# Shaping a nanobody against a DUF2004 domain-containing protein

The target, a DUF2004 domain-containing protein or one domain of it: MSDHADEVTRREHAARQAIKNGFDMEDEESGVAMFVAFHLEELAPDYWQARTGTPRPDPSAVLDVLELHGHWGEDDEMEYFDFTLPGGVTDYVISVHFDAKGKVAEISMES

The starting nanobody: EVQLVESGGGVVQPGRSLRLSCAASGFPLSFSKMHWVRQAPGKGLEWIGNIIFGSITNYNPSLKSLVTISRDDSTNTLYLQMNSLRAEDTAIYYCARYVNPPGSGFSNGRLEYWGKGTLVTVSS

In silico complex, binder last:
Amino acid sequence: MSDHADEVTRREHAARQAIKNGFDMEDEESGVAMFVAFHLEELAPDYWQARTGTPRPDPSAVLDVLELHGHWGEDDEMEYFDFTLPGGVTDYVISVHFDAKGKVAEISMES
Amino acid sequence: EVQLVESGGGVVQPGRSLRLSCAASGFPLSFSKMHWVRQAPGKGLEWIGNIIFGSITNYNPSLKSLVTISRDDSTNTLYLQMNSLRAEDTAIYYCARYVNPPGSGFSNGRLEYWGKGTLVTVSS
Repeated sequence: MSDHADEVTRREHAARQAIKNGFDMEDEESGVAMFVAFHLEELAPDYWQARTGTPRPDPSAVLDVLELHGHWGEDDEMEYFDFTLPGGVTDYVISVHFDAKGKVAEISMES
Repeated sequence: EVQLVESGGGVVQPGRSLRLSCAASGFPLSFSKMHWVRQAPGKGLEWIGNIIFGSITNYNPSLKSLVTISRDDSTNTLYLQMNSLRAEDTAIYYCARYVNPPGSGFSNGRLEYWGKGTLVTVSS
């Protein structure tokens, strides 16, 4: 196993944990909260039924269906990890920025 | 299939207003970052502005007082309102969808899907 592939796996896991740990719907300026609120409001109930088993999932359930869109940037393309909703339904992503020490530095809503 | 079709161009007198439309199909506009860009004869592309989630708009500072971008999600149509038109506003006007391919970064994204454009001629 390459050390790079192991680190990519570690960072994907860390990014998903950081998204969940920092999630607060009452923090309307957070990128995660904006992403969740926007997509819950605008995607059809049928989308959510198919993906979560309910037409109106709890906000945290949105985080459980995120998929890795890609990773890029400095540090051998491991600086940013971008997550989005399955099905190609949105151009927006949740982007997790890692610092030079490999720790989560910032989470934002991007496109 | 993603398609963008601009309309509303034509010949207009200086000082008048004009609203351009961009009919989008194959994707919902509200989930995309959408741009207006123009190209005057013999010139390069000039960015006019964009509209993003929540109907937030950003404009080229040199055009900000003259243009307004809006969107109607029920008809999946993007609009560009232009006021106080001048001869230098003569151009082909394009709407475009910004796409950031996986693993390429925000700065490497591009306007991937373009309409054919609509010609605006400002002439007395």

The site spans target helices bearing Met34, Phe38, Glu41 and Glu42, a loop with Asp91 and Tyr92, strands carrying His69, Trp72 and Tyr80, and the terminal Ser111. The nanobody meets it with three loops, CDR1, CDR2 and CDR3. Numbering is sequential along each chain and follows no antibody scheme.

All structures and binding effects here are computed predictions, not measurements. Each trial is compared with the working design, the best variant so far.

## CDR1 and the middle of CDR3

Problem: What does changing serine 32 to valine do in CDR1?

Solution: Predicted binding is essentially unchanged, and serine stays. Ser32 hydrogen-bonds to target Asp91, whereas valine rests against it, and binder Lys33 gains packing on target Ser111. That hydrogen bond appears dispensable.

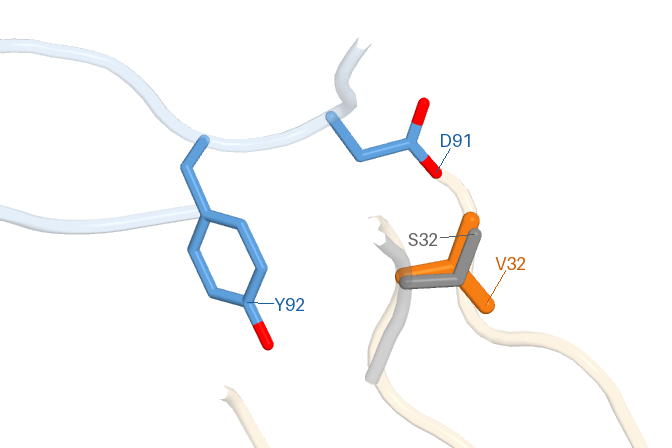
Serine 32 (gray) to valine (orange), with target Asp91 and Tyr92 (blue). Each close-up shows one of several predicted models, with close polar atoms joined by dashes; the text goes by what most predictions agree on, which may be fewer bonds.

Problem: How does serine 30 to phenylalanine in CDR1 fare together with glycine 103 to glutamine in CDR3?

Solution: The pair underperforms in silico and is dropped. Ser30 only grazes target Phe38 and Tyr92, as Gly103 does target Gly70, His71 and Trp72. The variant cannot be placed reliably. Added bulk may crowd either spot, but neither substitution can be singled out.

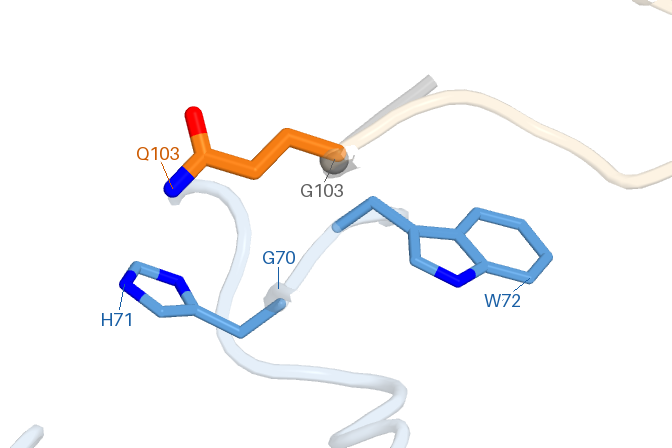
Glycine 103 to glutamine, with target Gly70, His71 and Trp72.

Problem: What about serine 32 to arginine?

Solution: Predicted binding is reduced, so serine remains. Arginine could in principle pair with serine's partner, target Asp91, but no dependable binding mode emerges. Since valine is tolerated, the position may simply need something small.

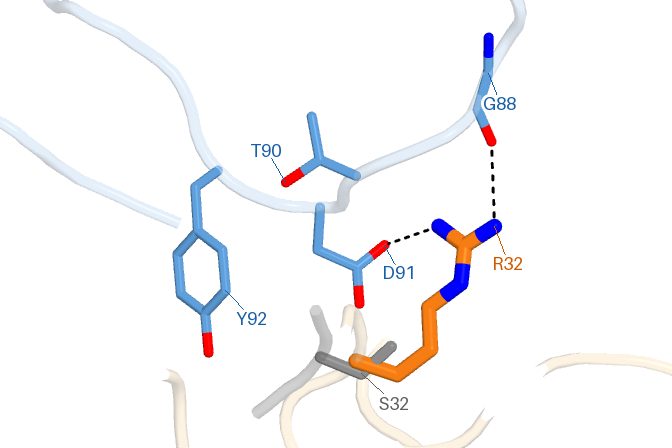
Serine 32 to arginine, with target Thr90, Asp91 and Tyr92.

Problem: What follows from changing phenylalanine 31 to tyrosine in CDR1?

Solution: It is predicted to be severely damaging and is discarded. Phe31 nestles among target Phe38, His39, Glu42, Leu43 and Thr90, and bonds backbone to backbone with target Asp91. The variant's placement is uncertain, but burying an extra hydroxyl in this pocket is plausibly costly.

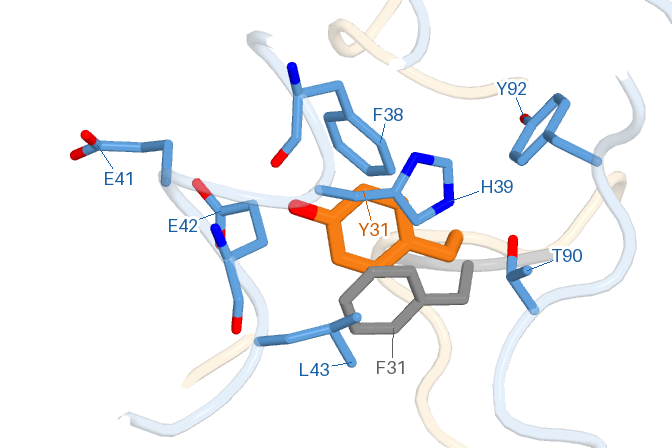
Phenylalanine 31 to tyrosine, overlaid on the earlier pose, with target Phe38, His39, Glu42, Leu43 and Thr90.

Problem: How does CDR3 respond to changing glycine 105 to phenylalanine?

Solution: The variant is inferior by the score, and glycine stays. Gly105 just brushes target Trp72. With no trustworthy structure for the variant, one can only suspect that the loop needs glycine's compactness or flexibility.

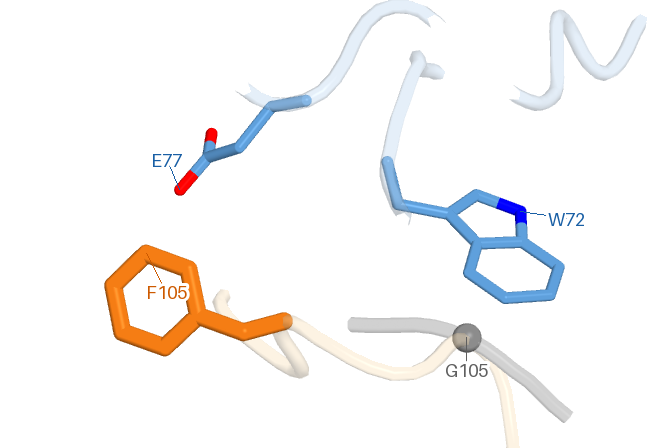
Glycine 105 to phenylalanine, overlaid on the earlier pose, with target Trp72 and Glu77.

## The helical face and the strands

Problem: What happens with glycine 54 to arginine in CDR2, plus serine 107 to isoleucine in CDR3?

Solution: The modelled interface improves, and both enter the working design. Gly54 hardly reaches target Phe38, while arginine lies against that ring and forms a salt bridge with target Glu41. Ser107 has no stable partner, while isoleucine covers target Trp72. Binder Asn100 also gains contact with target Ser111. Charge pairing, hydrophobic burial or both could be responsible.

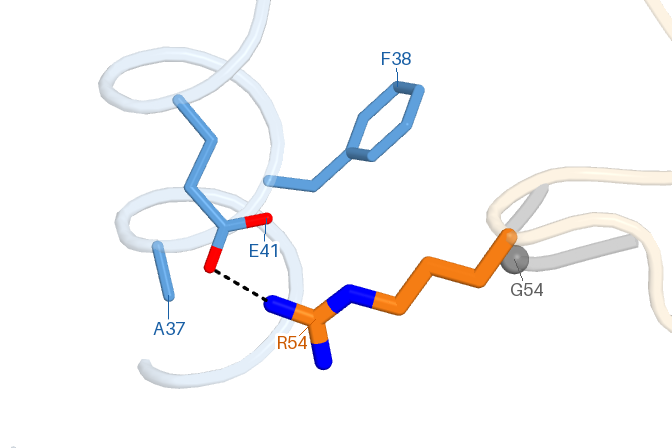
Glycine 54 to arginine, with target Ala37, Phe38 and Glu41.

Problem: What comes of combining serine 32 to valine with phenylalanine 53 to valine in CDR2?

Solution: Predicted binding is sharply reduced, and neither is kept. Ser32 hydrogen-bonds to target Asp91 and Tyr92, and Phe53 fills a hydrophobic patch of target Met34, Phe38, Tyr92 and Met109. The variant finds no reliable fit. Valine 32 alone is tolerated in the starting design, which points to the lost ring as the likelier cause.

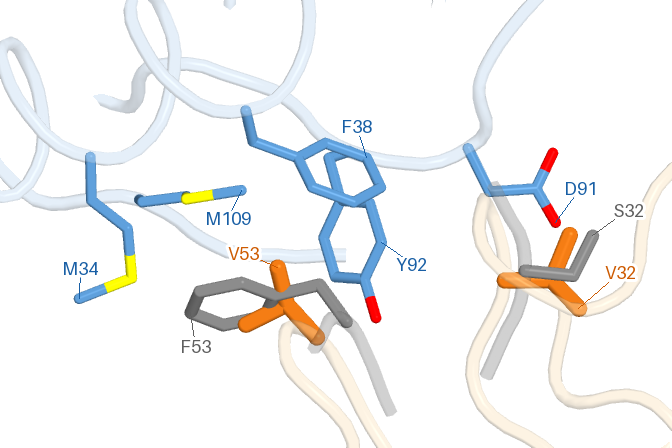
Phenylalanine 53 to valine and serine 32 to valine, with target Met34, Phe38, Asp91, Tyr92 and Met109.

Problem: What is the effect of asparagine 108 to arginine in CDR3?

Solution: It outperforms the working design in silico and is carried forward. Asn108 makes no lasting contact. Arginine reaches target Tyr80, forms a salt bridge with target Asp82 and hydrogen-bonds to target Ser95, so a long cation seems to suit this aromatic, acidic surface. Nearby, binder Gly105 gains a backbone bond to target Gly73, while binder Phe106 leaves target Trp72, Tyr80 and Ser95.

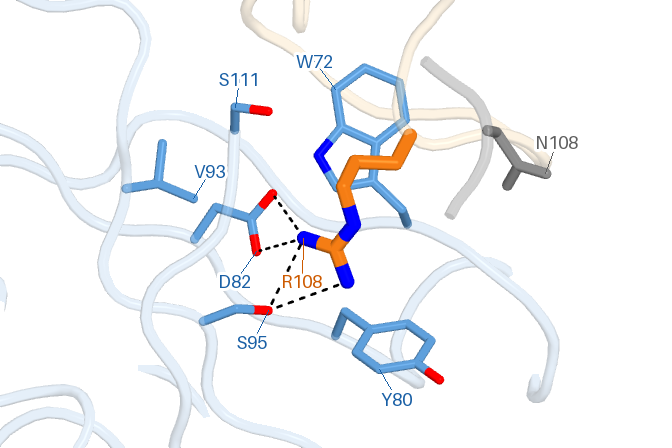
Asparagine 108 to arginine, the old binder overlaid on the new pose, with target Tyr80, Asp82 and Ser95.

## Around the target's C-terminal residues

Problem: How does lysine 33 to serine fare in CDR1?

Solution: The substitution is predicted to be advantageous and joins the working design. Both residues touch target Ser111, and the gains appear elsewhere: binder Ser30 meets target Phe38 and makes a backbone hydrogen bond with target Tyr92, and binder Ser32 settles against target Asp91. Binder Asn100 loses its bond to target Asp82. Removing lysine may let CDR1 sit closer.

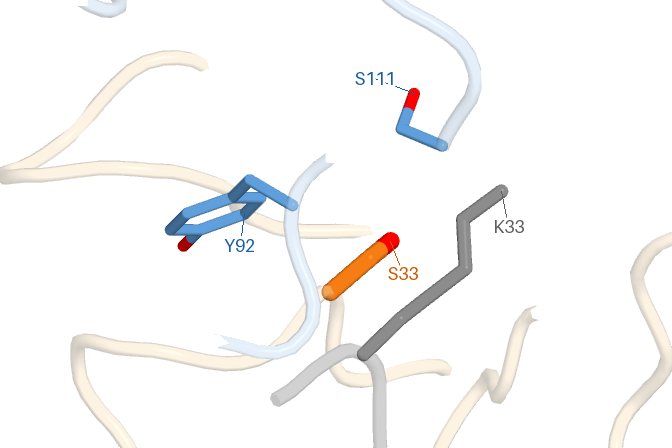
Lysine 33 to serine, with target Tyr92 and Ser111.

Problem: What does arginine 108 to tryptophan do?

Solution: The modelled interface deteriorates badly, so arginine stays. In the current working design, Arg108 lies against target Trp72 and Tyr80 and pairs with target Glu110. Tryptophan holds no steady contact, the nanobody shifts, and binder Gly103 loses its backbone bond to target His69. Bulk apparently cannot replace a flexible, charged side chain.

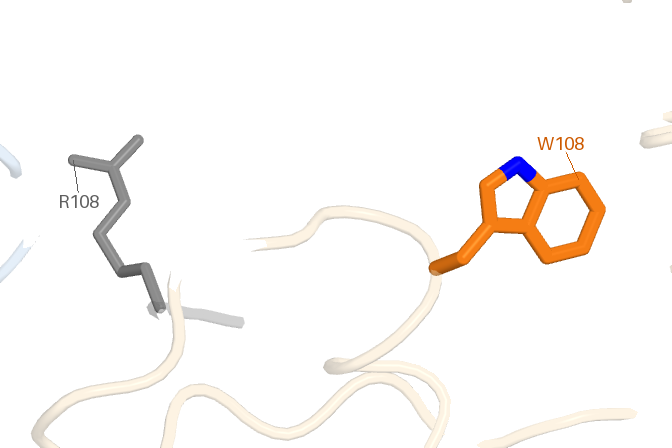
Arginine 108 to tryptophan, the old binder overlaid on the new pose.

Problem: And tyrosine 98 to arginine, also in CDR3?

Solution: The variant is far inferior by the score and is set aside. Tyr98 leans on target Ser111. Arginine keeps that contact and even adds a hydrogen bond to the same residue's backbone, so the contacts do not explain the loss.

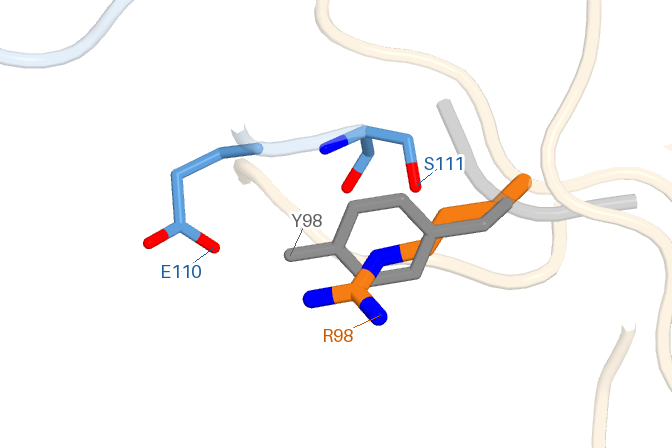
Tyrosine 98 to arginine, with target Glu110 and Ser111.

Problem: What happens on changing serine 33 to leucine?

Solution: Predicted binding is greatly reduced, and serine is retained. Leucine still touches target Ser111, but binder Ser30 loses target Phe38 and Tyr92, and binder Asn100 loses target Val93. A branched hydrophobic side chain may disturb how the neighboring residues sit.

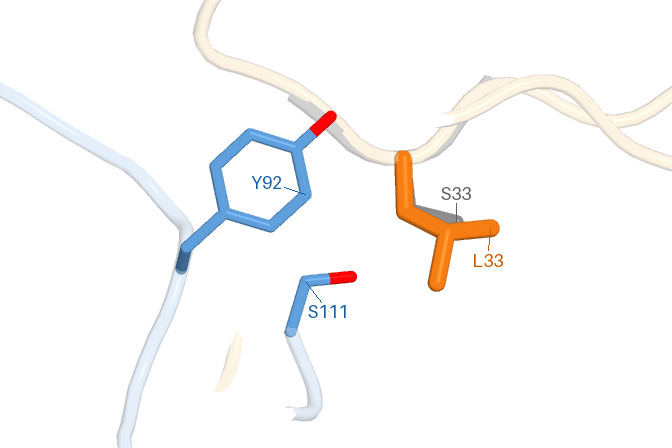
Serine 33 to leucine, with target Tyr92 and Ser111.

## CDR3 along the strands

Problem: What is the result of proline 102 to arginine?

Solution: It is predicted to be tolerated, without benefit, so proline stays. Both residues rest on target His69, and arginine adds a salt bridge to target Glu67. That pairing may only offset the loss of proline's rigidity.

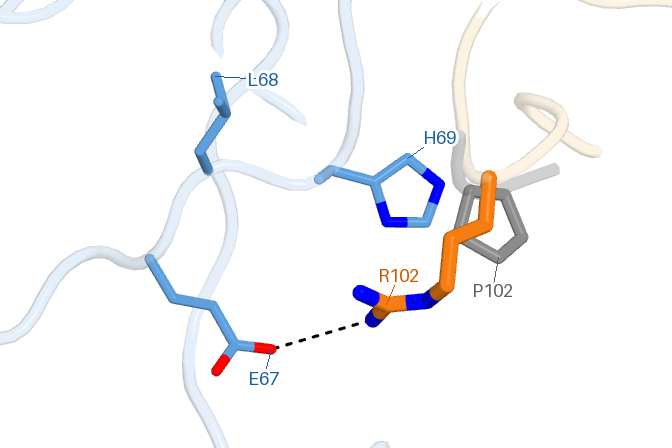
Proline 102 to arginine, with target Glu67, Leu68 and His69.

Problem: How about arginine 108 to proline?

Solution: It underperforms heavily in silico and is not adopted. The contacts with target Trp72, Tyr80 and Glu110 disappear, and binder Gly103 again loses its bond to target His69. Together with the tryptophan trial, this suggests that Arg108 helps anchor the wider loop.

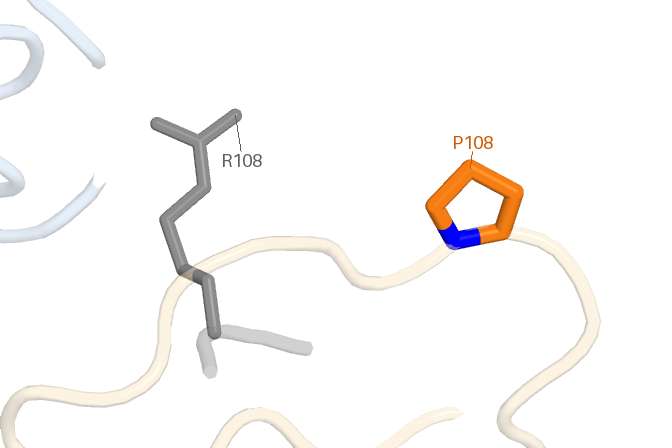
Arginine 108 to proline, the old binder overlaid on the new pose.

## Beside target Ser111 and Gly73

Problem: What does asparagine 50 to proline do in CDR2?

Solution: The modelled interface deteriorates, and asparagine remains. Asn50 only skims target Ser111, and proline has no consistent partner. Binder Ile52 picks up that serine, but binder Ser30 loses target Phe38, and the nanobody's framework Asp73 approaches the like-charged target Glu42. Proline may act indirectly, by distorting the backbone.

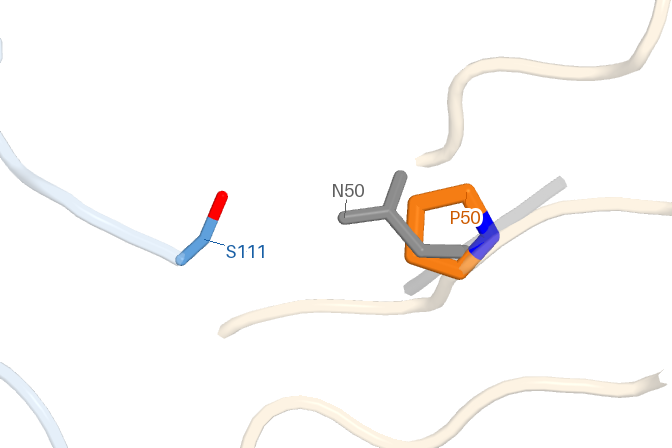
Asparagine 50 to proline, with target Ser111.

Problem: How do serine 33 to glutamate and, in CDR3, phenylalanine 106 to isoleucine fare together?

Solution: Predicted binding is about unchanged, and the working design stands. Glu33 adds a hydrogen bond to target Ser111. Where Phe106 rests on target Gly73, isoleucine bonds to it backbone to backbone and touches target Glu77. Binder Asn100 regains target Asp82, but the CDR1 contacts that came with Ser33 vanish. Gains and losses may cancel.

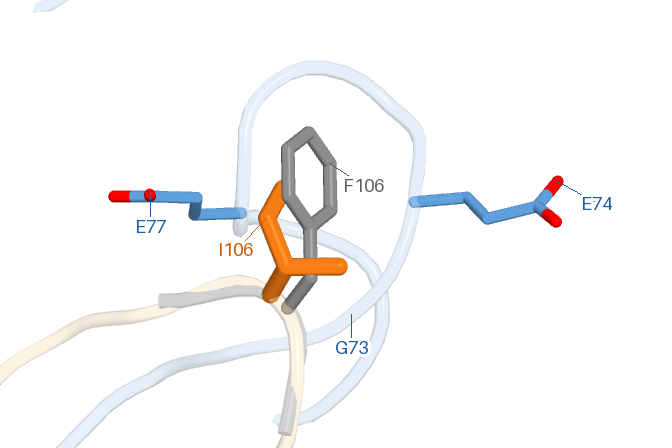
Phenylalanine 106 to isoleucine, with target Gly73, Glu74 and Glu77.

## The whole interface

The best design is far superior to the start by the score, and its interface is confidently predicted. It carries lysine 33 to serine, glycine 54 to arginine, serine 107 to isoleucine and asparagine 108 to arginine.

Its sequence: EVQLVESGGGVVQPGRSLRLSCAASGFPLSFSSMHWVRQAPGKGLEWIGNIIFRSITNYNPSLKSLVTISRDDSTNTLYLQMNSLRAEDTAIYYCARYVNPPGSGFIRGRLEYWGKGTLVTVSS

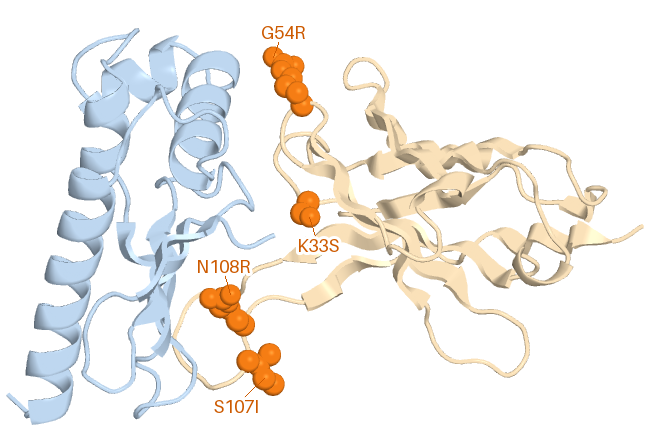
The final complex, with the target pale blue, the binder pale orange and side chains that differ from the start as orange spheres.

The predictions favor phenylalanines at binder positions 31 and 53, set into the hydrophobic surface around target Phe38, and tyrosine at 98 beside target Ser111. They also favor arginine where target acids adjoin aromatic rings. Binder Arg108 is the clearest case. Binder Arg54 pairs with target Glu41 and Glu42 in the final model, though its benefit is seen only alongside Ile107. Binder Arg97 pairs with target Asp91 but is never varied.

The models further favor a small residue at binder position 32, serine over lysine or leucine at 33, and glycines at 103 and 105, where CDR3 bonds to the target's backbone, although 103 is never tested alone. They argue against tyrosine at 31, proline at 50, and tryptophan or proline at 108. Even on this acidic target, positive charge needs the right place: arginine is predicted to be neutral at 102, damaging at 32 and severely damaging at 98.